The target is a YgiT-type zinc finger domain protein from Desulfobacterales: MNSIKDICPLCGGHKKQGTTTVTVDMGNTLVVVRNVPATICSLCANAWLSDEVAGDIEIIVEEAKKNHRQMEVTQYRKAA
The starting binder is a nanobody, with residues numbered sequentially along the chain shown: EVQLVESGGGLVQAGGFLRLSCELRGSGSLLGAVAWFRQAPGKEREFVAGMNSQGSYGEFVKGRFTISRDNAKSTVYLQMSSLKPEDTAIYFCARSNGLGYGYSEDDYDYWGRGTQVTVSS

The two are predicted to dock like this:
């Protein structure tokens, strides 16, 4: 039996691997990161990030803050 | 890794107000959904309020408690009003790797140590 274990706890939809756009608004700095790897609910579109991916995004956000950018839109990439 | 530190708990009379703070520190502290849970003696931990990464929120305490967050300060707040003795509990801040909040403690990956709120009659 092919039981579905990847059920979204929020809405009951199926979860699948994909990408999502993550927005972090710091007030004076807005960072949008495209193509972020995530597990995504097919019904409500909620997304879950691995700890590694979240850490990589935080590095991107911190660099934008450090450089006093008002807005940054970039693509996800692994931190070196 | 994310570390959560709650503060602002204490003793307050019924009908009073209290604001709890939760500072998120460490890698990944700016992302994910956040929530407040509470646990009264002899009871299971229960959802109080949650907020997704985009600022949408929900609450279980009919208009008396409001969750908010300030990403610039990496801080989550719970504004409590019209407090009742049954609100007495340890209040926990929680954070998820998911971008939407959930109602179950199993939906959250990181937890604070909790702060005691005691409401006297």
């Amino acid at each position: 039996m092919n039981s579905i274990k990847d059920i979204c706890p929020l809405c009951g939809g199926h979860k699948k691997q994909g990408t999502t756009t993550v927005t972090v608004d710091m007030g004076n700095t807005l960072v949008v990161v495209r193509n972020v790897p995530a597990t995504i609910c097919s019904l409500c579109a909620n997304a879950w990030l691995s700890d590694e991916v979240a850490g990589d995004i935080e590095i991107i956000v911190e660099e934008a803050k450090k450089n006093h950018r008002q807005m940054e839109v970039t693509q996800y990439r692994k931190a070196a | 890794e994310v570390q959560l530190v709650e503060s602002g708990g204490g003793l307050v009379q019924a009908g009073g107000f209290l604001r709890l703070s939760c500072e998120l520190r460490g890698s990944g502290s700016l992302l994910g959904a956040v929530a407040w849970f509470r646990q009264a003696p002899g009871k299971e931990r229960e959802f109080v309020a949650g907020m997704n990464s985009q600022g949408s929120y929900g609450e279980f305490v009919k208009g008396r408690f409001t969750i908010s967050r300030d990403n610039a300060k990496s801080t989550v707040y719970l504004q409590m009003s019209s407090l009742k003795p049954e609100d007495t509990a340890i209040y926990f801040c929680a954070r998820s790797n998911g971008l939407g909040y959930g109602y179950s403690e199993d939906d959250y990956d990181y937890w604070g140590r909790g702060t005691q709120v005691t409401v006297s009659s």
Every statement about binding here, like every structure, is a prediction computed from a modelled interface, not a laboratory measurement.

## Leu31 to Phe

What happens when Leu31, in the first binding loop (CDR1) of the starting nanobody, becomes the larger, aromatic Phe?

The mutation is predicted to be neutral, so the starting design remains the template. The model cannot place residue 31 reliably against the target either before or after the change. With no dependable contacts to compare, the structure gives no reason for the result.

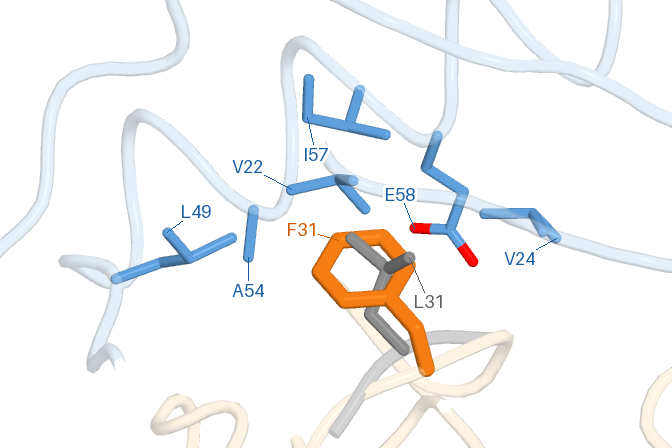
Close-up of Leu31 to Phe, with the old side chain in gray, the new one in orange and the target's Val22, Val24, Leu49, Ala54, Ile57 and Glu58 in blue. The close-ups each come from a single predicted structure, whose polar contacts are dashed; a bond that most other predictions lack is treated as absent in the text.

## Asp107 to Val

Does the third binding loop (CDR3) gain or lose when the charged Asp107 is replaced by Val, a compact hydrophobic residue?

This candidate is predicted to be beneficial, and Val107 is carried forward into the template. Asp107 has no reliable placement in the starting model, whereas Val107 settles against the target's Pro9 and Leu10. Both are nonpolar loop residues, so an uncharged, greasy side chain probably suits them better than an acid does.

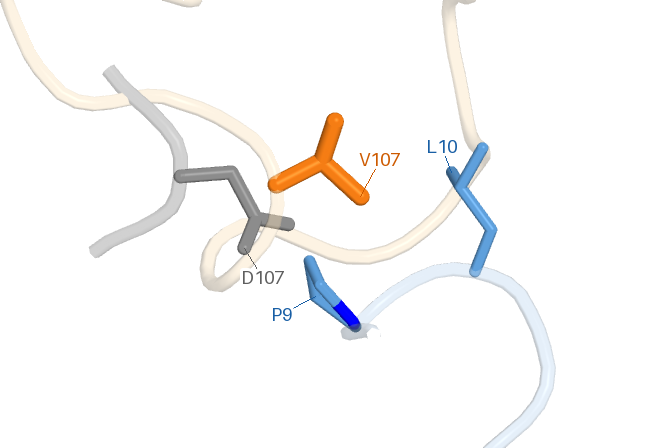
Close-up of Asp107 to Val, with the target's Pro9 and Leu10.

## Gly100 to Tyr

Gly100, also in CDR3, has no side chain. Is there anything to gain from giving it the large aromatic ring of Tyr?

The mutation is predicted to be tolerated, with affinity about unchanged, and the template stays as it is. The backbone at position 100 hydrogen-bonds to the target's Asn46 in both models, and Tyr100 adds contact with Leu10 and Asn46. Nearby, the binder's Asn97 and Leu99 pick up hydrogen bonds to Leu49 and Asn46, but Leu99 no longer rests on Leu49. That loss may offset some of the gains.

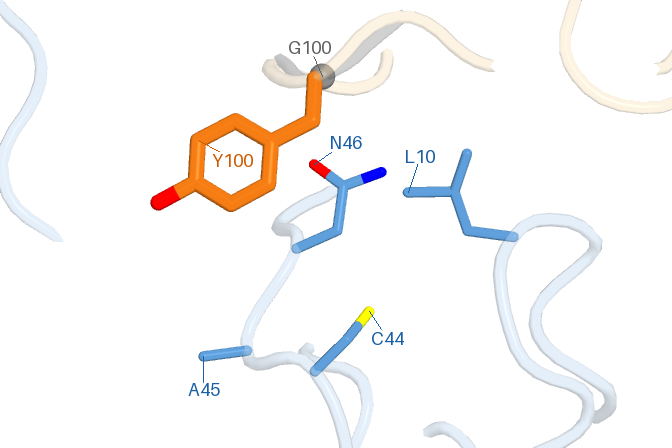
Close-up of Gly100 to Tyr, with the target's Leu10, Cys44, Ala45 and Asn46.

## Asn97 to Pro

How does CDR3 respond when Asn97 gives way to Pro, whose ring restrains the backbone?

Affinity is expected to stay about the same, and the template does not change. In the template, Asn97 pairs backbone to backbone with the target's Leu49 through a hydrogen bond. Pro97 loses that bond but sits against Trp48 instead. The new nonpolar contact possibly compensates for the missing bond.

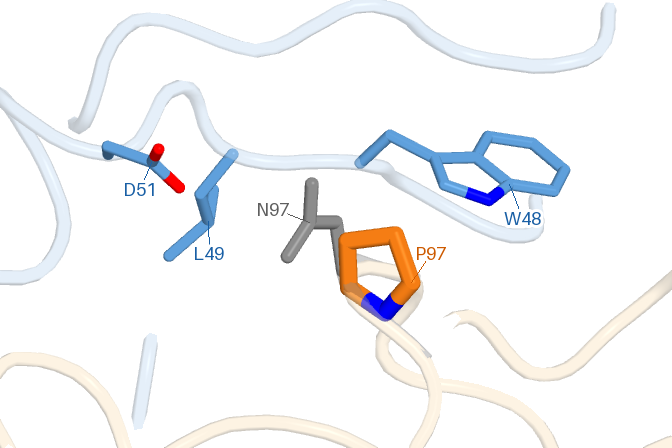
Close-up of Asn97 to Pro, with the target's Trp48, Leu49 and Asp51.

## Asp106 to Glu

What if Asp106, in CDR3, is lengthened to Glu while its negative charge is kept?

This candidate is predicted to be neutral, and the template is retained. Asp106 only grazes the target's Pro9, and the longer Glu106 makes fuller contact with it. Pro9 carries no charge, so an acidic group probably has little to gain there, however far it reaches.

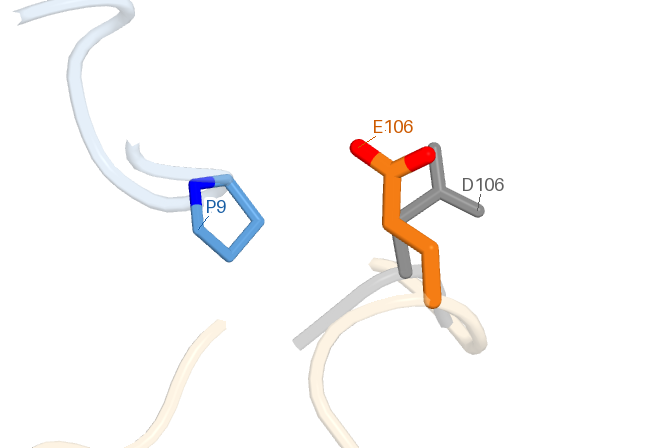
Close-up of Asp106 to Glu, with the target's Pro9.

## Leu31 to Ile and Gly32 to Leu

Two neighbors in CDR1 change together: Leu31 becomes Ile, and Gly32 becomes Leu. What does the pair do?

Together they are expected to enhance affinity, and both enter the template. Leu31 touches the target helix at Ala54 and Ile57, and Ile31 has no steady contact of its own. Leu32, however, rests on Leu49, where Gly32 reached nothing. The loop also rearranges: Leu30 now meets Val24 and Ile57, and Ser29 hydrogen-bonds to Glu58, while Leu99 leaves Leu49. Added hydrophobic surface plausibly helps, but the two mutations are not tested apart, so neither can claim the gain.

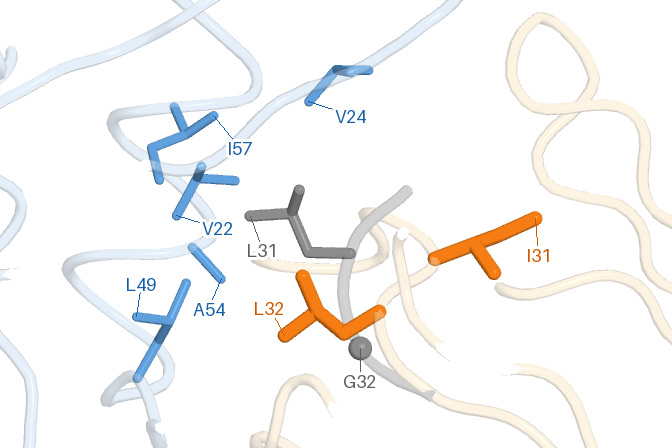
Close-up of Leu31 to Ile and Gly32 to Leu, with the target's Val22, Val24, Leu49, Ala54 and Ile57.

## Asn97 to Asp

In the updated template, can Asn97 be exchanged for Asp, which is nearly the same size but negatively charged?

The mutation is predicted to be deleterious, and the template keeps Asn97. That side chain now hydrogen-bonds to the target's Asp51 and to the backbone of Leu49, alongside the backbone pairing with Leu49. Asp97 keeps only the backbone pairing. It also places a negative charge near that of Asp51, and repulsion between them is a likely cause of the loss. Ile31 gains contacts with Val24, Ala54 and Ile57 while Leu30 gives up Val24 and Ile57, so CDR1 shifts as well.

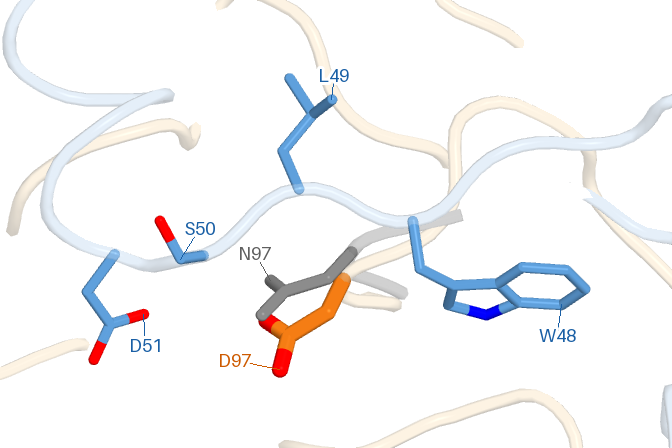
Close-up of Asn97 to Asp, with the target's Trp48, Leu49, Ser50 and Asp51.

## Ser29 to Arg and Leu99 to Pro

What follows when Ser29 in CDR1 becomes Arg and, in the same candidate, Leu99 in CDR3 becomes Pro?

The combination is predicted to be severely damaging, and neither mutation is kept. In the template, Ser29 hydrogen-bonds to the target's Glu58 through both its backbone and its side chain. Leu99 pairs with the backbone of Ala47 and rests against that residue. With both changes in place, the model finds no dependable position for either residue. Proline is poorly suited to backbone pairing, which may contribute, but the pair cannot be untangled.

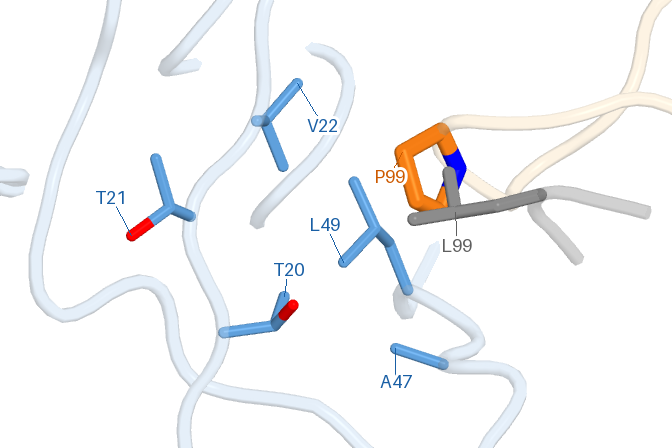
Close-up of Leu99 to Pro, with the target's Thr20, Thr21, Val22, Ala47 and Leu49.

## Tyr57 to Arg

Does it matter if Tyr57, at the second binding loop (CDR2), is swapped for the positively charged Arg?

This mutation is predicted to be tolerated, with no real change in affinity, and the template stands. Neither Tyr57 nor Arg57 holds a steady contact with the target, which fits the flat result. The one recorded difference lies elsewhere: Leu99 gains contact with the target's Val22.

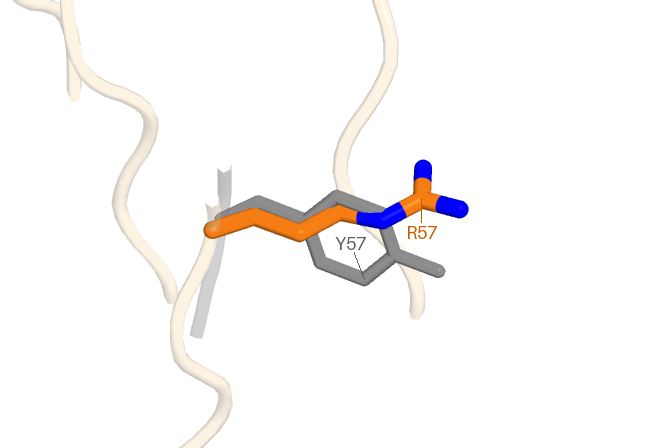
Close-up of Tyr57 to Arg, where no target residue is near enough to be drawn.

## Leu99 to Ser and Gly102 to Ser

CDR3 now receives two serines, one replacing Leu99 and the other Gly102. How does the small, polar residue fare?

The pair is expected to reduce affinity, so the template is unchanged. Ser99 keeps the backbone pairing and the contact with the target's Ala47, and even adds hydrogen bonds to Asn46 and to the backbone of Ala47. Residue 102 merely brushes Leu10 in either form. Elsewhere, Asn71 loses Met26, and the binder's Asp109 comes near the like-charged Asp51. Serine offers less hydrophobic surface than leucine, which may outweigh the extra bonds, though the two mutations are not separated.

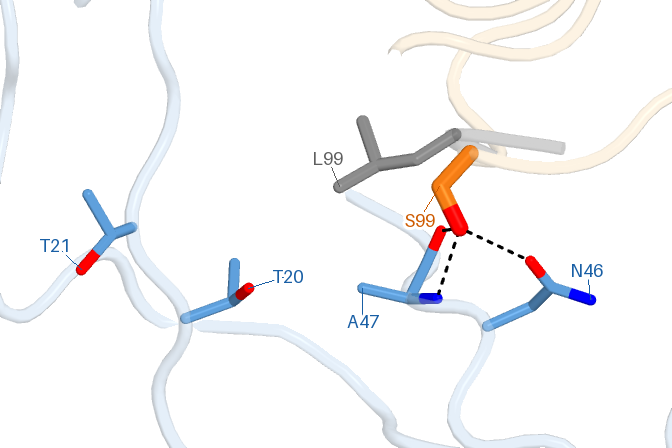
Close-up of Leu99 to Ser, with the target's Thr20, Thr21, Asn46 and Ala47.

## Asn97 to Tyr

Could a much bigger side chain, the aromatic Tyr, do the work of Asn97?

It is predicted to be strongly deleterious, and Asn97 stays in the template. Tyr97 preserves the backbone pairing with the target's Leu49 and the hydrogen bond to Asp51, and it lies against Leu49, Ser50 and Asp51. What disappears is the side chain's hydrogen bond to the backbone of Leu49. The ring's bulk may fit poorly here, but the listed contacts do not account for so large a drop.

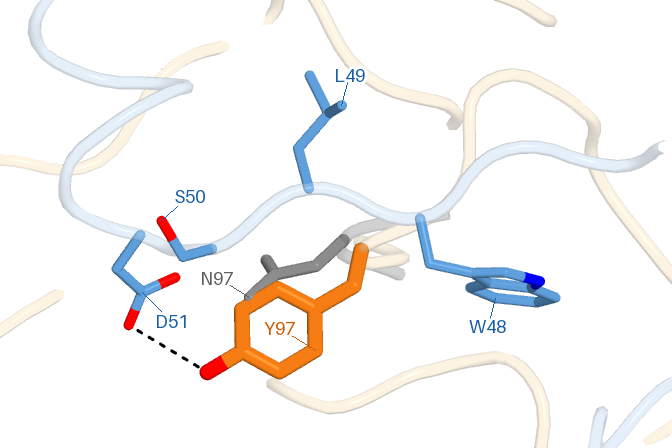
Close-up of Asn97 to Tyr, with the target's Trp48, Leu49, Ser50 and Asp51.

## Ser53 to Trp and Asn97 to Ser

What if CDR2 gains a large aromatic residue, Ser53 to Trp, while CDR3 takes Asn97 to Ser?

This double mutation is predicted to be damaging, and the template is not altered. Trp53 gains plenty: it covers the target's Thr23, Val24 and Asp25 and hydrogen-bonds to the backbone of Thr23, which Ser53 only grazes. Ser97, meanwhile, keeps the backbone pairing with Leu49 but loses both side-chain hydrogen bonds, to Leu49 and Asp51. Its shorter side chain may simply not reach. CDR1 contacts shift too, and Asn71 loses its bond to Asp25, so the fault cannot be pinned on one mutation.

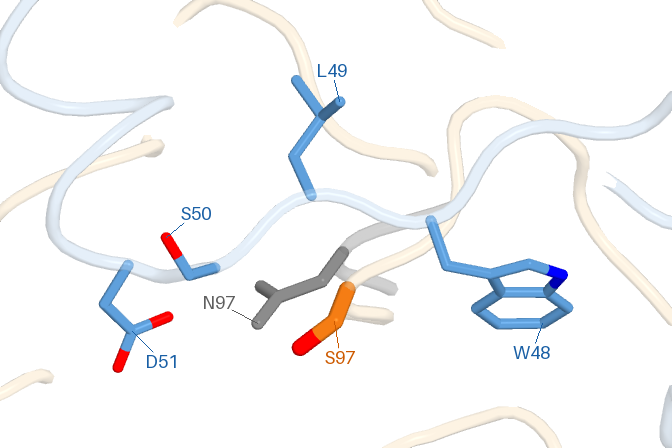
Close-up of Asn97 to Ser, with the target's Trp48, Leu49, Ser50 and Asp51.

## Asn97 to Val

Can position 97 accept Val, which is hydrophobic and cannot hydrogen-bond through its side chain?

A large reduction in affinity is expected, and the template retains Asn97. The model no longer places residue 97 with any confidence, so the template's bonds to the target's Leu49 and Asp51 have no reliable counterpart. Losing the polar side chain is a plausible reason, since valine has nothing to offer in its place.

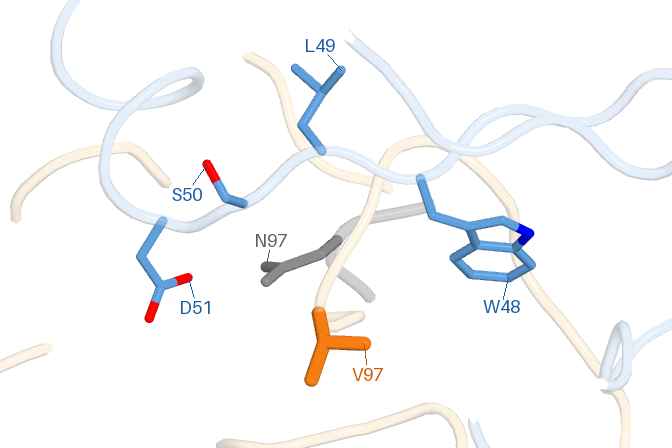
Close-up of Asn97 to Val, with the target's Trp48, Leu49, Ser50 and Asp51.

## Asn97 to Glu

And Glu at position 97, longer than Asn and negatively charged?

The mutation is predicted to be deleterious, leaving the template as it was. Glu97 holds the backbone pairing with the target's Leu49, but its side chain makes neither of the hydrogen bonds that Asn97 makes. Its charge also lies close to that of Asp51, and the likely repulsion is a reasonable explanation. Ile31 gains contacts with Val24, Ala54 and Ile57, while Leu30 loses Val24 and Ile57.

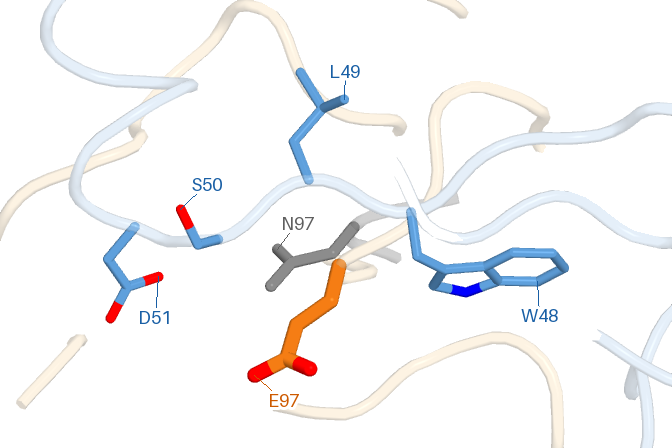
Close-up of Asn97 to Glu, with the target's Trp48, Leu49, Ser50 and Asp51.

## Leu30 to Pro

How much depends on Leu30 in CDR1, if the rigid Pro takes its place?

Very little, it seems: the mutation is predicted to be neutral, and the template is kept. Leu30 sits on the target's Val24 and Ile57, while Pro30 contacts Glu58 instead. Ser29 loses its side-chain bond to Glu58, but Ile31 moves onto Val24, Ala54 and Ile57. One hydrophobic neighbor apparently covers for the other.

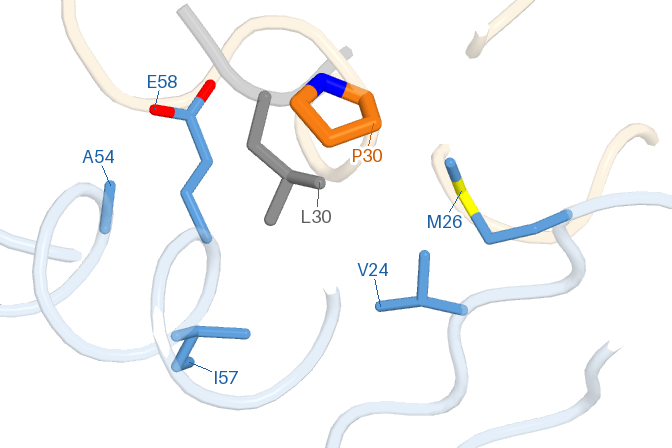
Close-up of Leu30 to Pro, with the target's Val24, Met26, Ala54, Ile57 and Glu58.

## Gly98 to Phe

What does a large aromatic side chain do at Gly98, in the middle of CDR3?

The mutation is predicted to be highly advantageous, and Phe98 joins the template. Gly98 only skims the target's Ala47 and Trp48, whereas Phe98 rests on Leu10, Asn46 and Trp48. The whole pose shifts: Ile31 reaches Glu58, and Ser53 contacts Val24 and hydrogen-bonds to the backbone of Thr23. In exchange, the backbone bonds from Gly28 and Ser29 to Glu58 vanish, as does Leu30's contact with Val24. The broad hydrophobic ring, set against Leu10 and Trp48, probably drives much of the gain.

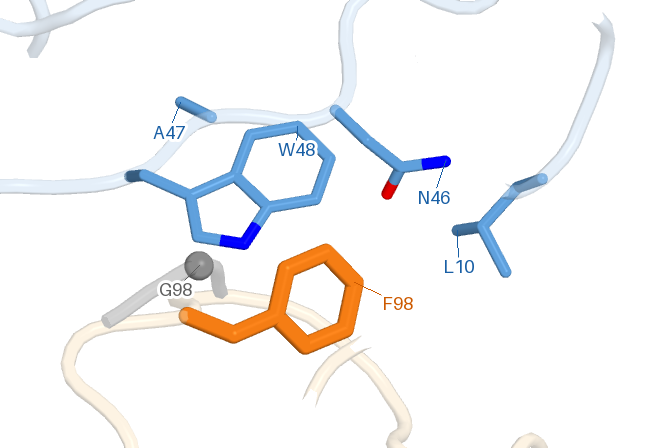
Close-up of Gly98 to Phe, with the target's Leu10, Asn46, Ala47 and Trp48.

## Asn97 to His and Val107 to Ala

With Phe98 in place, what happens if Asn97 becomes His and Val107 is trimmed to Ala?

The pair is predicted to be severely damaging, and the template keeps both original residues. His97 retains the backbone pairing with the target's Leu49 and the bond to Asp51, and it touches Leu49, Asp51 and Ala54, yet it loses the side-chain bond to Leu49's backbone. Ala107, being smaller, barely meets Pro9 and Leu10, where Val107 sits firmly on Leu10. Contacts from Ser29, Ile31 and Ser53 also fall away. Which mutation does more harm remains open.

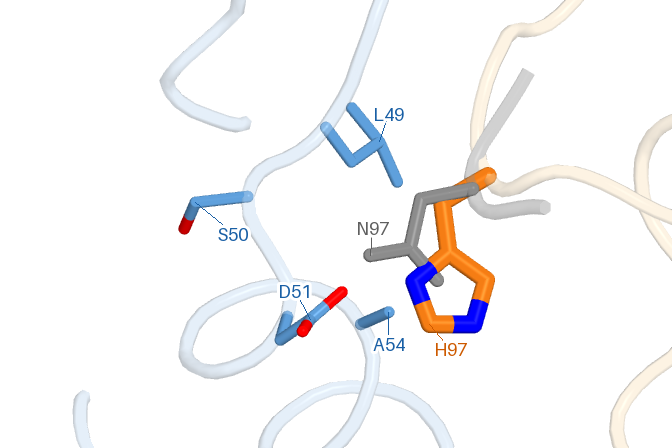
Close-up of Asn97 to His, with the target's Leu49, Ser50, Asp51 and Ala54.

## Which candidate comes out best?

It is the template carrying Leu31 to Ile, Gly32 to Leu, Gly98 to Phe and Asp107 to Val, predicted to bind far better than the starting design: EVQLVESGGGLVQAGGFLRLSCELRGSGSLILAVAWFRQAPGKEREFVAGMNSQGSYGEFVKGRFTISRDNAKSTVYLQMSSLKPEDTAIYFCARSNFLGYGYSEDVYDYWGRGTQVTVSS

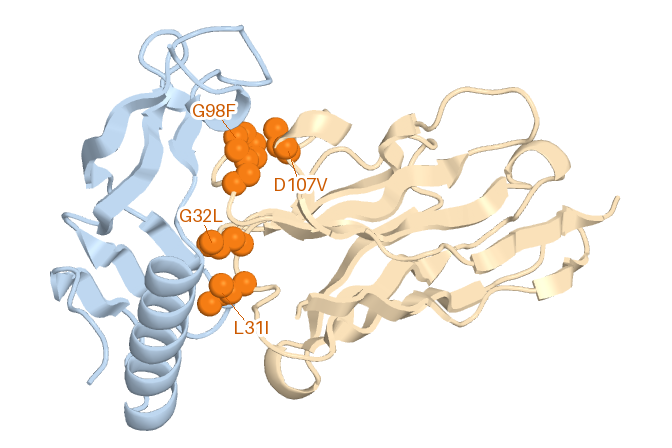
The whole final complex, with the target in pale blue, the binder in pale orange, and the side chains that differ from the start as orange spheres.

## What does this target want from a binder?

The predictions favor a hydrophobic CDR3 with one well-placed polar residue. Position 98 wants a large aromatic side chain against the target's Leu10, Asn46 and Trp48. Position 107 favors Val over Asp beside Leu10; trimming it to Ala looks risky, though that was tried only together with a change at 97.

Position 97 favors Asn, which bonds to both Asp51 and the backbone of Leu49. Acids are best avoided there, as are Tyr and Val. Ser and His also fare badly, but only in pairs, and Pro is neutral in an earlier template. At position 99, Leu is the safer choice, since Ser and Pro both appear in losing pairs.

In CDR1, Ile31 and Leu32 together favor hydrophobic contact with Val24, Leu49 and the helix, with their separate shares unknown. Position 30 is more forgiving, and position 57 appears free to vary. Extra contacts alone are no guarantee: several candidates gain them and are still predicted to bind no better, or worse.